Designing a minibinder against succinylglutamate desuccinylase

How can a small protein grip a surface where oily and charged side chains lie close together? This site on succinylglutamate desuccinylase from Methylophaga mixes leucines and aromatic rings with acids and arginines, so a binder must cover the former without stranding the latter away from water. All structures and outcomes here are computed predictions, not laboratory measurements.

Target sequence: MLASTCRTLDVYPQTTQINRLVDLTEIYRPEVNLVQWLREPDARFEIDIKSLLSRPALAIRQQVSSNITLMSLGNYLRLPSESLLLFDIQRLISLFADLFDLHEVGLRLEKIGATMCPRFHTDKLACRLVTAYHGVGTQWLDENNIDRCKLGAGAAGLPDSQSGIYQFENQIRTANTSDVLLLKGDSWPESPVAGIVHRSPPACPNQPRLLLTLDFAD

Starting binder, 89 residues: MIFISIKSFLRLMKLAKEELEEISGEKGIEELTEEEKELLAELAESLKKYIKKEEEYKKNPNNKSNQKELVKAQQKFLDNFFKFLKVIF

Structure prediction before any mutation:
Amino acid sequence: MLASTCRTLDVYPQTTQINRLVDLTEIYRPEVNLVQWLREPDARFEIDIKSLLSRPALAIRQQVSSNITLMSLGNYLRLPSESLLLFDIQRLISLFADLFDLHEVGLRLEKIGATMCPRFHTDKLACRLVTAYHGVGTQWLDENNIDRCKLGAGAAGLPDSQSGIYQFENQIRTANTSDVLLLKGDSWPESPVAGIVHRSPPACPNQPRLLLTLDFAD
Amino acid sequence: MIFISIKSFLRLMKLAKEELEEISGEKGIEELTEEEKELLAELAESLKKYIKKEEEYKKNPNNKSNQKELVKAQQKFLDNFFKFLKVIF
């Protein structure tokens, strides 16, 4: 049933930027549907990022325990156990699991070099964590810039630049490389707000992205 | 049901330990202003209610009233936590 996706909401959804780990719980505010944790790229990750990007294909998908060890995670990702990138991924798994009281986390690490036509959408889940360790981050629209009637079938097959889902290109928000996003979806229980409207950025074949995604797996 | 358990909240705060120590400045409770003491009392009371509602939820997790009361208690606790952090930060 699509009755509420095109209509004025009782509570206006808001996005928030944070720069402190303690503020990740902002995702629990009922009006918040996106948390952007601002992080600077860490130069100490570069050797492992280059190694991952050099692989002909990278699309790791694994369900992992919330308390996965560096050794086990390193085996899955083929990274040395002393890798600082590996440590950051383990830390994000732990943070995500603690934030949502999870025993298992769905882990995806992907090199993305080509993307079909990107489309703004909402996720049909409660919440997802994404971060780009290399390349352009995830894009979203602030609620006051969205015509939700143009989501899905409402776009009539047109790309986002033509569907009317937004008016101006400068309204598109883009995460910086290394920012961590929490993306609230449509299935968050008892939420007064709709999920965040977001997409992968348009593809650039010569500028691949290295994307980490964490999902609920319990 | 989506919530952060007390145990998981404490683990998350342990990971944020350096940030929490910076905020507090290792300040003793006698060094708090009256406003800070009132917010700390509100935070403690909301934590007590949150603990109680989590215990009630665990006894009958499929009960919708228990689910809603837990979410409400958690929200009150988190609101007080944010207020306290803003005042001392």

Each variant mutates the running best, initially this starting binder, and is compared with it.

Problem: Binder Phe82, in the third helix, rests against target Thr25, Glu26 and Arg29. What does Phe82 to Arg do?

Solution: It comes out ahead in the prediction and becomes the running best. Arg82 forms a salt bridge with target Glu26, which probably outweighs the like charge of nearby Arg29.

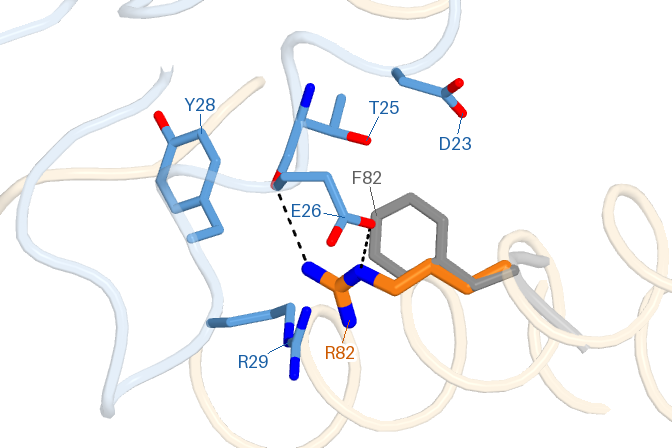
Phe82 to Arg, with the old side chain gray, the new one orange, and target residues including Glu26 and Arg29 blue. Only one of the repeated predictions is pictured each time, with dashes for its possible hydrogen bonds; a bond that most other predictions lack is treated as absent in the text.

Problem: In the binder's first helix, Leu12 touches target Leu21 and Leu95, and Ala16 touches Val22. How do Leu12 to Met and Ala16 to Val fare together?

Solution: The pair is predicted to impair binding and is dropped. Met12 shifts to target Asp98 and Leu99, and Val16 to Leu21. Leaving Leu95 may cost hydrophobic contact, though either mutation could be responsible.

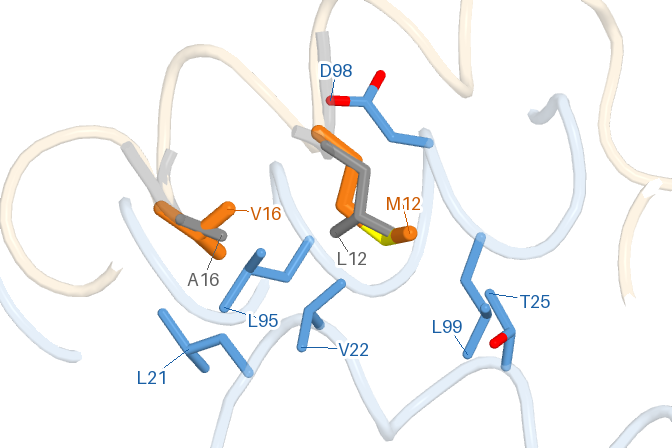
Leu12 to Met and Ala16 to Val, near target Leu21, Val22 and Leu95.

Problem: Binder Ser8 touches target Asp98 and hydrogen-bonds to Asp101, while binder Glu19 hydrogen-bonds to the backbone of Leu21 and Val22. What follows from Ser8 to Arg with Glu19 to Met?

Solution: This variant falls far behind in the prediction. Arg8 makes salt bridges with both aspartates, but Met19 cannot keep the backbone bonds, and binder Ser5 loses its bond to Asp101. Those losses may outweigh the new charge pairs.

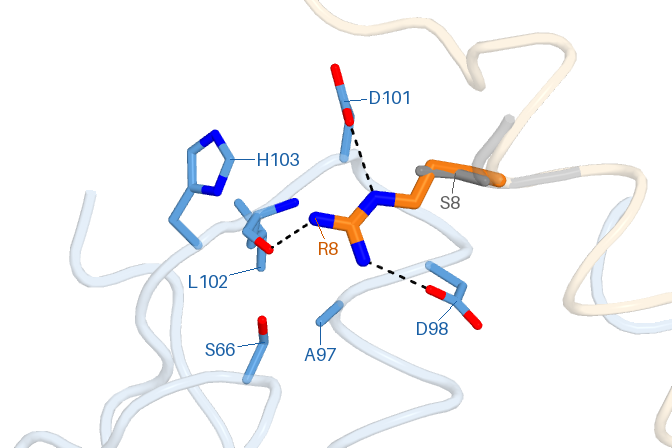
Ser8 to Arg, beside target Asp98 and Asp101.

Problem: Binder Ile2, in the N-terminal loop, nestles among target Tyr28, Phe100, Ala126, Trp188, Pro189 and Phe216. What happens with Ile2 to Gly?

Solution: Predicted binding is greatly impaired, and the binder can no longer be placed reliably. Glycine presumably leaves this hydrophobic pocket empty and loosens the loop.

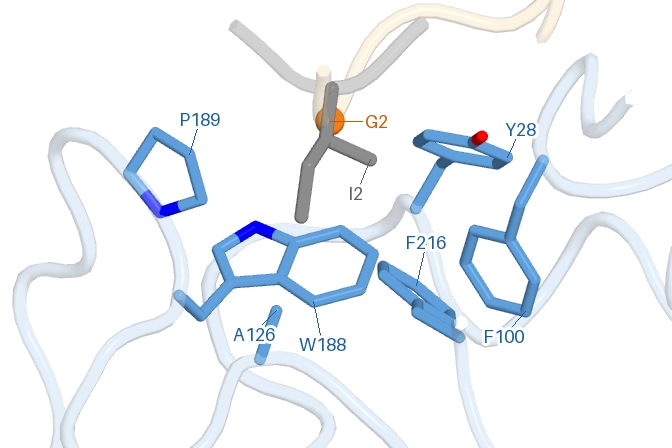
Ile2 to Gly, among target Tyr28, Phe100, Trp188 and Phe216.

Problem: Binder Arg11 forms a salt bridge with target Asp98, and binder Phe81 touches Val22. What about Arg11 to Trp with Phe81 to Tyr?

Solution: The prediction puts them far behind, with no dependable bound arrangement. Tryptophan cannot pair charges with Asp98, and tyrosine adds a hydroxyl near an oily contact; either might be to blame.

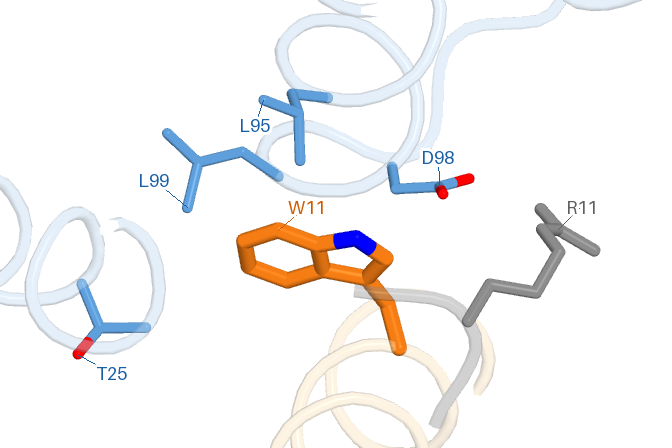
Arg11 to Trp, near target Asp98 and Leu99.

Problem: Binder Ile4 lies against target Tyr28 and Leu99, and binder Glu19 bonds to the target backbone. How does Ile4 to Leu with Glu19 to Ser compare?

Solution: A large loss of binding is predicted. Leu4 trades target Leu99 for Thr25, Ser19 makes no lasting contact, and binder Ser5 and Ser8 let go of Asp101. Serine is probably too short to replace glutamate, although Leu4 may contribute.

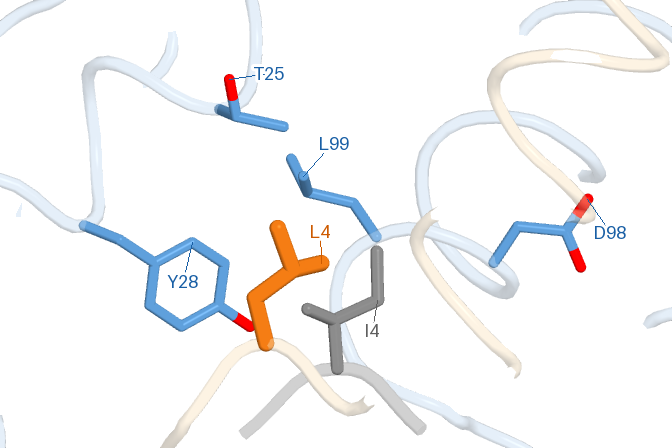
Ile4 to Leu, near target Thr25, Tyr28 and Leu99.

Problem: Binder Phe3 makes a backbone hydrogen bond to target Tyr28, and binder Ser8 bonds to Asp101. What comes of Phe3 to Leu with Ser8 to Phe?

Solution: The variant comes out behind in the prediction. Leu3 keeps the backbone bond, and Phe8 meets target Thr25, Asp98 and Leu99. However, the serine bonds to Asp101 vanish and binder Leu12 leaves Leu21 and Leu95, suggesting that the ring displaces its neighbors.

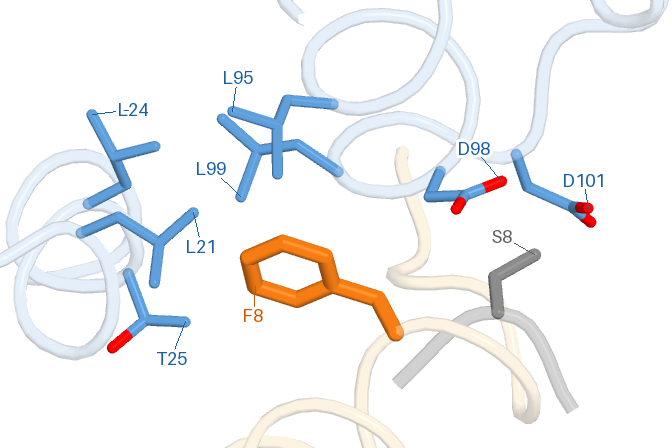
Ser8 to Phe, near target Thr25, Asp98, Leu99 and Asp101.

Problem: Binder Leu12 touches target Leu21 and Leu95. What does Leu12 to Ala do alone?

Solution: It lands far behind in the prediction, and the binder's position becomes uncertain. A methyl group is probably too small to cover these leucines.

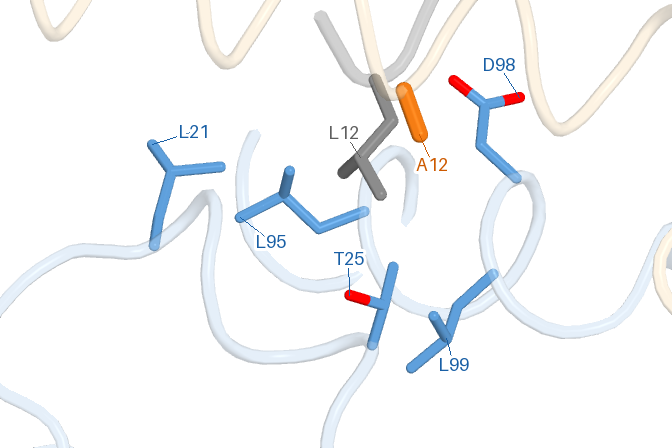
Leu12 to Ala, facing target Leu21 and Leu95.

Problem: Binder Met1 has no consistent target contact, while Leu12 meets target Leu21 and Leu95. How do Met1 to Leu and Leu12 to Phe fare?

Solution: They are predicted to improve binding, and both join Arg82 in the running best. Leu1 only grazes target Pro189, while Phe12 keeps both leucines and adds Val22, Leu24, Thr25 and Leu99. Fuller coverage of this patch is a plausible reason, though neither mutation is tested alone.

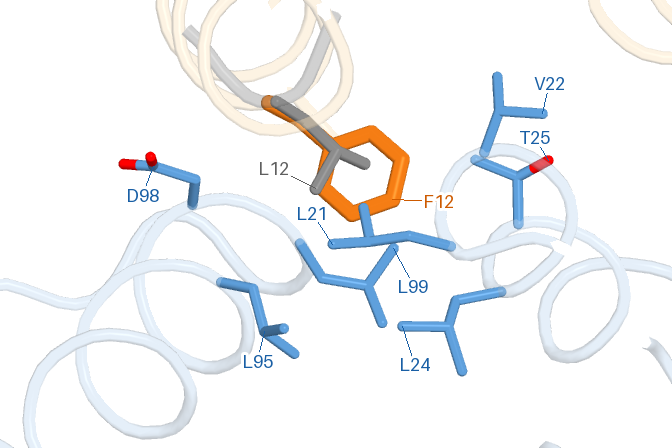
Leu12 to Phe, among target Leu21, Val22, Leu24, Leu95 and Leu99.

Problem: Binder Ile23, in the first helix, brushes target Arg20. What does Ile23 to Glu change?

Solution: Predicted binding is about level, so the running best stands. Glu23 also only skims Arg20, without a salt bridge; the position may be too peripheral for its charge to help.

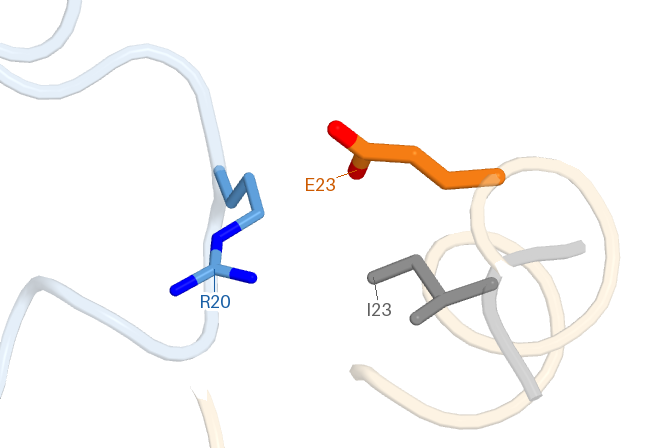
Ile23 to Glu, near target Arg20.

Problem: Binder Ile2 occupies the hydrophobic pocket, and binder Leu85 touches target Val22. What follows from Ile2 to Tyr with Leu85 to Ile?

Solution: Together they greatly impair predicted binding. Tyr2 loses target Tyr28, Phe100 and Trp188, Ile85 slips off Val22, and the backbone bond from binder Phe3 to Tyr28 disappears. The ring may fit poorly, but the two effects are not separated.

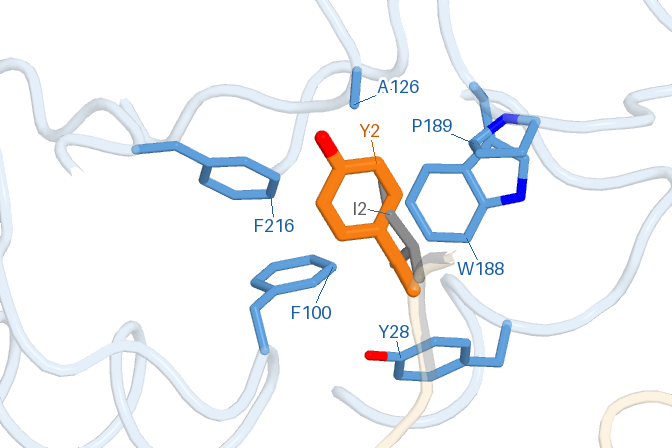
Ile2 to Tyr, near target Tyr28, Ala126, Pro189 and Phe216.

Problem: Binder Glu19 bonds to the backbone of target Leu21 and Val22, and the binder's terminal Phe89 leans on Arg20. What about Glu19 to Met with Phe89 to Leu?

Solution: The pair trails far behind in the prediction. Met19 touches only target Arg20, and Leu89 scarcely reaches it. Losing the carboxylate that accepts hydrogen bonds from the backbone is a possible cause.

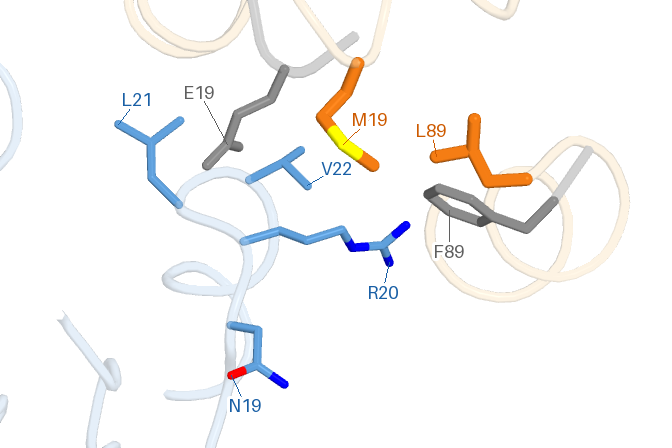
Glu19 to Met and Phe89 to Leu, near target Arg20, Leu21 and Val22.

Problem: Binder Phe89 still leans on target Arg20 in the running best. What does Phe89 to Leu do by itself?

Solution: The prediction is essentially unchanged, and the mutation is not kept. Leu89 again has little contact with Arg20, so that contact seems dispensable, pointing to Glu19 to Met as the source of the previous loss.

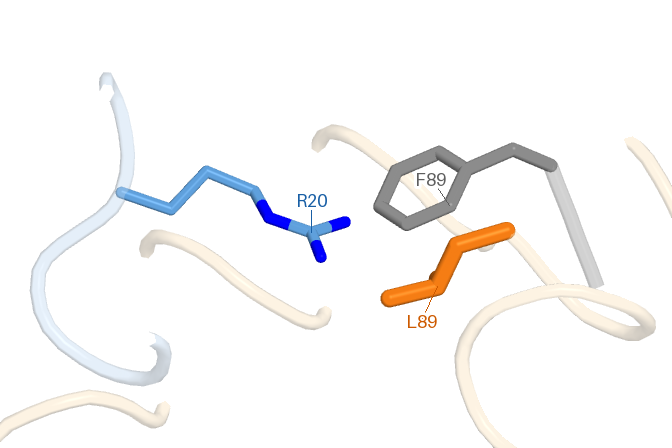
Phe89 to Leu, beside target Arg20.

Problem: Binder Ile2 reaches target Tyr28 and Phe100 along with the rest of its pocket. How does Ile2 to Phe compare?

Solution: It comes out far behind in the prediction. Phe2 loses both of those contacts, and binder Phe3 loses its backbone bond to Tyr28. The pocket seems to suit a branched aliphatic shape better than a flat ring.

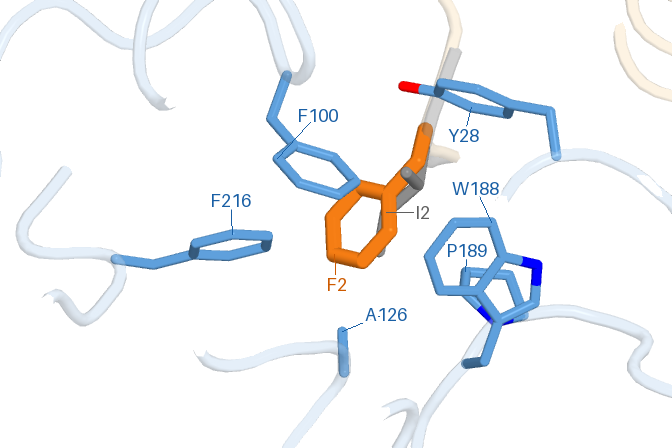
Ile2 to Phe, among target Tyr28, Phe100, Trp188 and Phe216.

Problem: Binder Phe12 covers the target's leucine patch, and binder Phe81 touches Val22. What happens with Phe12 to Asn and Phe81 to Leu?

Solution: Predicted binding drops sharply, leaving no trustworthy placement. A small polar amide probably suits the leucines poorly, in keeping with the alanine result, though Leu81 may share the blame.

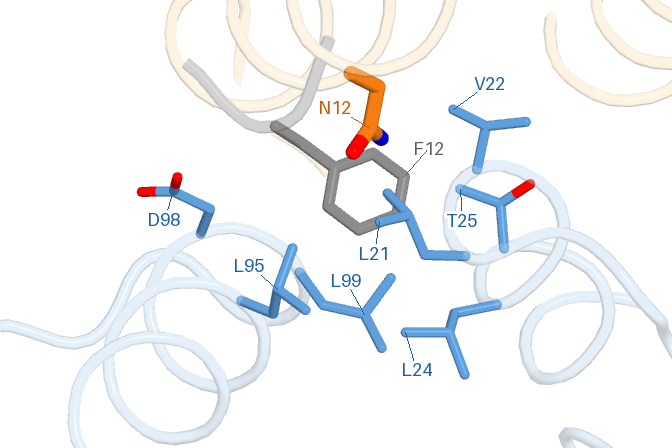
Phe12 to Asn, facing target Leu21, Leu24, Leu95 and Leu99.

Problem: Binder Phe3 makes the backbone bond to target Tyr28, and binder Ile4 touches Tyr28 and Leu99. What comes of Phe3 to Tyr with Ile4 to Met?

Solution: The variant comes out ahead in the prediction, and both mutations are kept. Met4 retains both contacts and now makes the backbone bond, while Tyr3 lightly touches target Tyr28, Phe100 and Asp101. These small shifts do not clearly explain the gain.

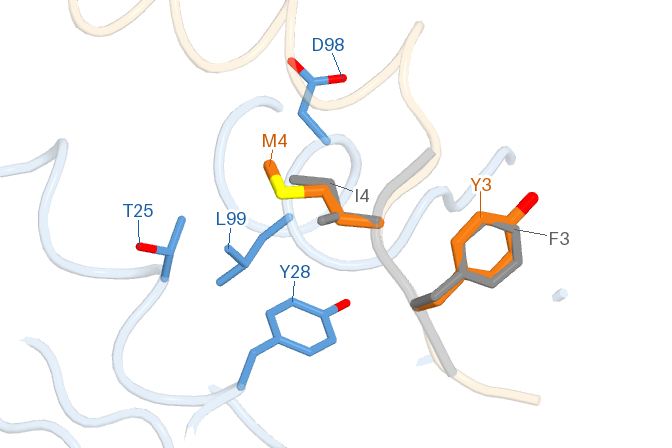
Ile4 to Met and Phe3 to Tyr, near target Tyr28 and Leu99.

That variant is the overall best, far ahead of the start in the prediction. It carries Met1 to Leu, Phe3 to Tyr, Ile4 to Met, Leu12 to Phe and Phe82 to Arg.

Final sequence: LIYMSIKSFLRFMKLAKEELEEISGEKGIEELTEEEKELLAELAESLKKYIKKEEEYKKNPNNKSNQKELVKAQQKFLDNFRKFLKVIF

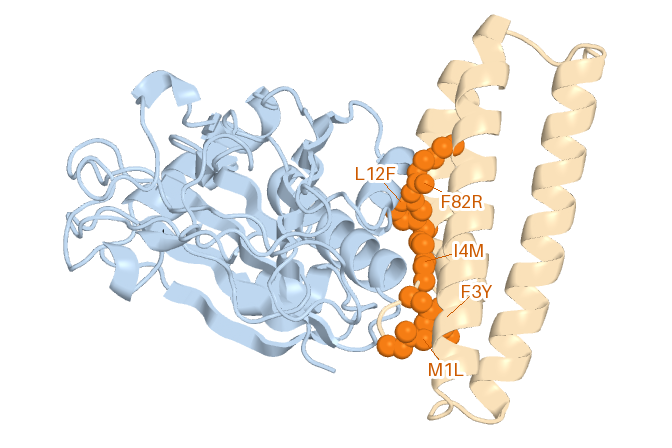
The final complex, with the target pale blue, the binder pale orange and the mutated side chains as orange spheres.

What does this target want from a binder? The predictions favor hydrophobic anchors at binder positions 2 and 12: isoleucine in the pocket around target Tyr28, Phe100 and Trp188, and phenylalanine over Leu21, Leu95 and Leu99. The best design also lays Met4 against target Tyr28 and Leu99, with a backbone bond to Tyr28. Around these anchors, the predictions favor polar partners: binder Glu19 for the target backbone at Leu21, Arg82 for target Glu26, and the retained Ser5, Ser8 and Arg11 for target Asp101 and Asp98.

They disfavor glycine or rings at binder position 2, small side chains at 12, and losing the glutamate at 19. Bulky residues at 8 and 11 also look risky, though they are tested only alongside other mutations. Positions 23 and 89 appear more forgiving.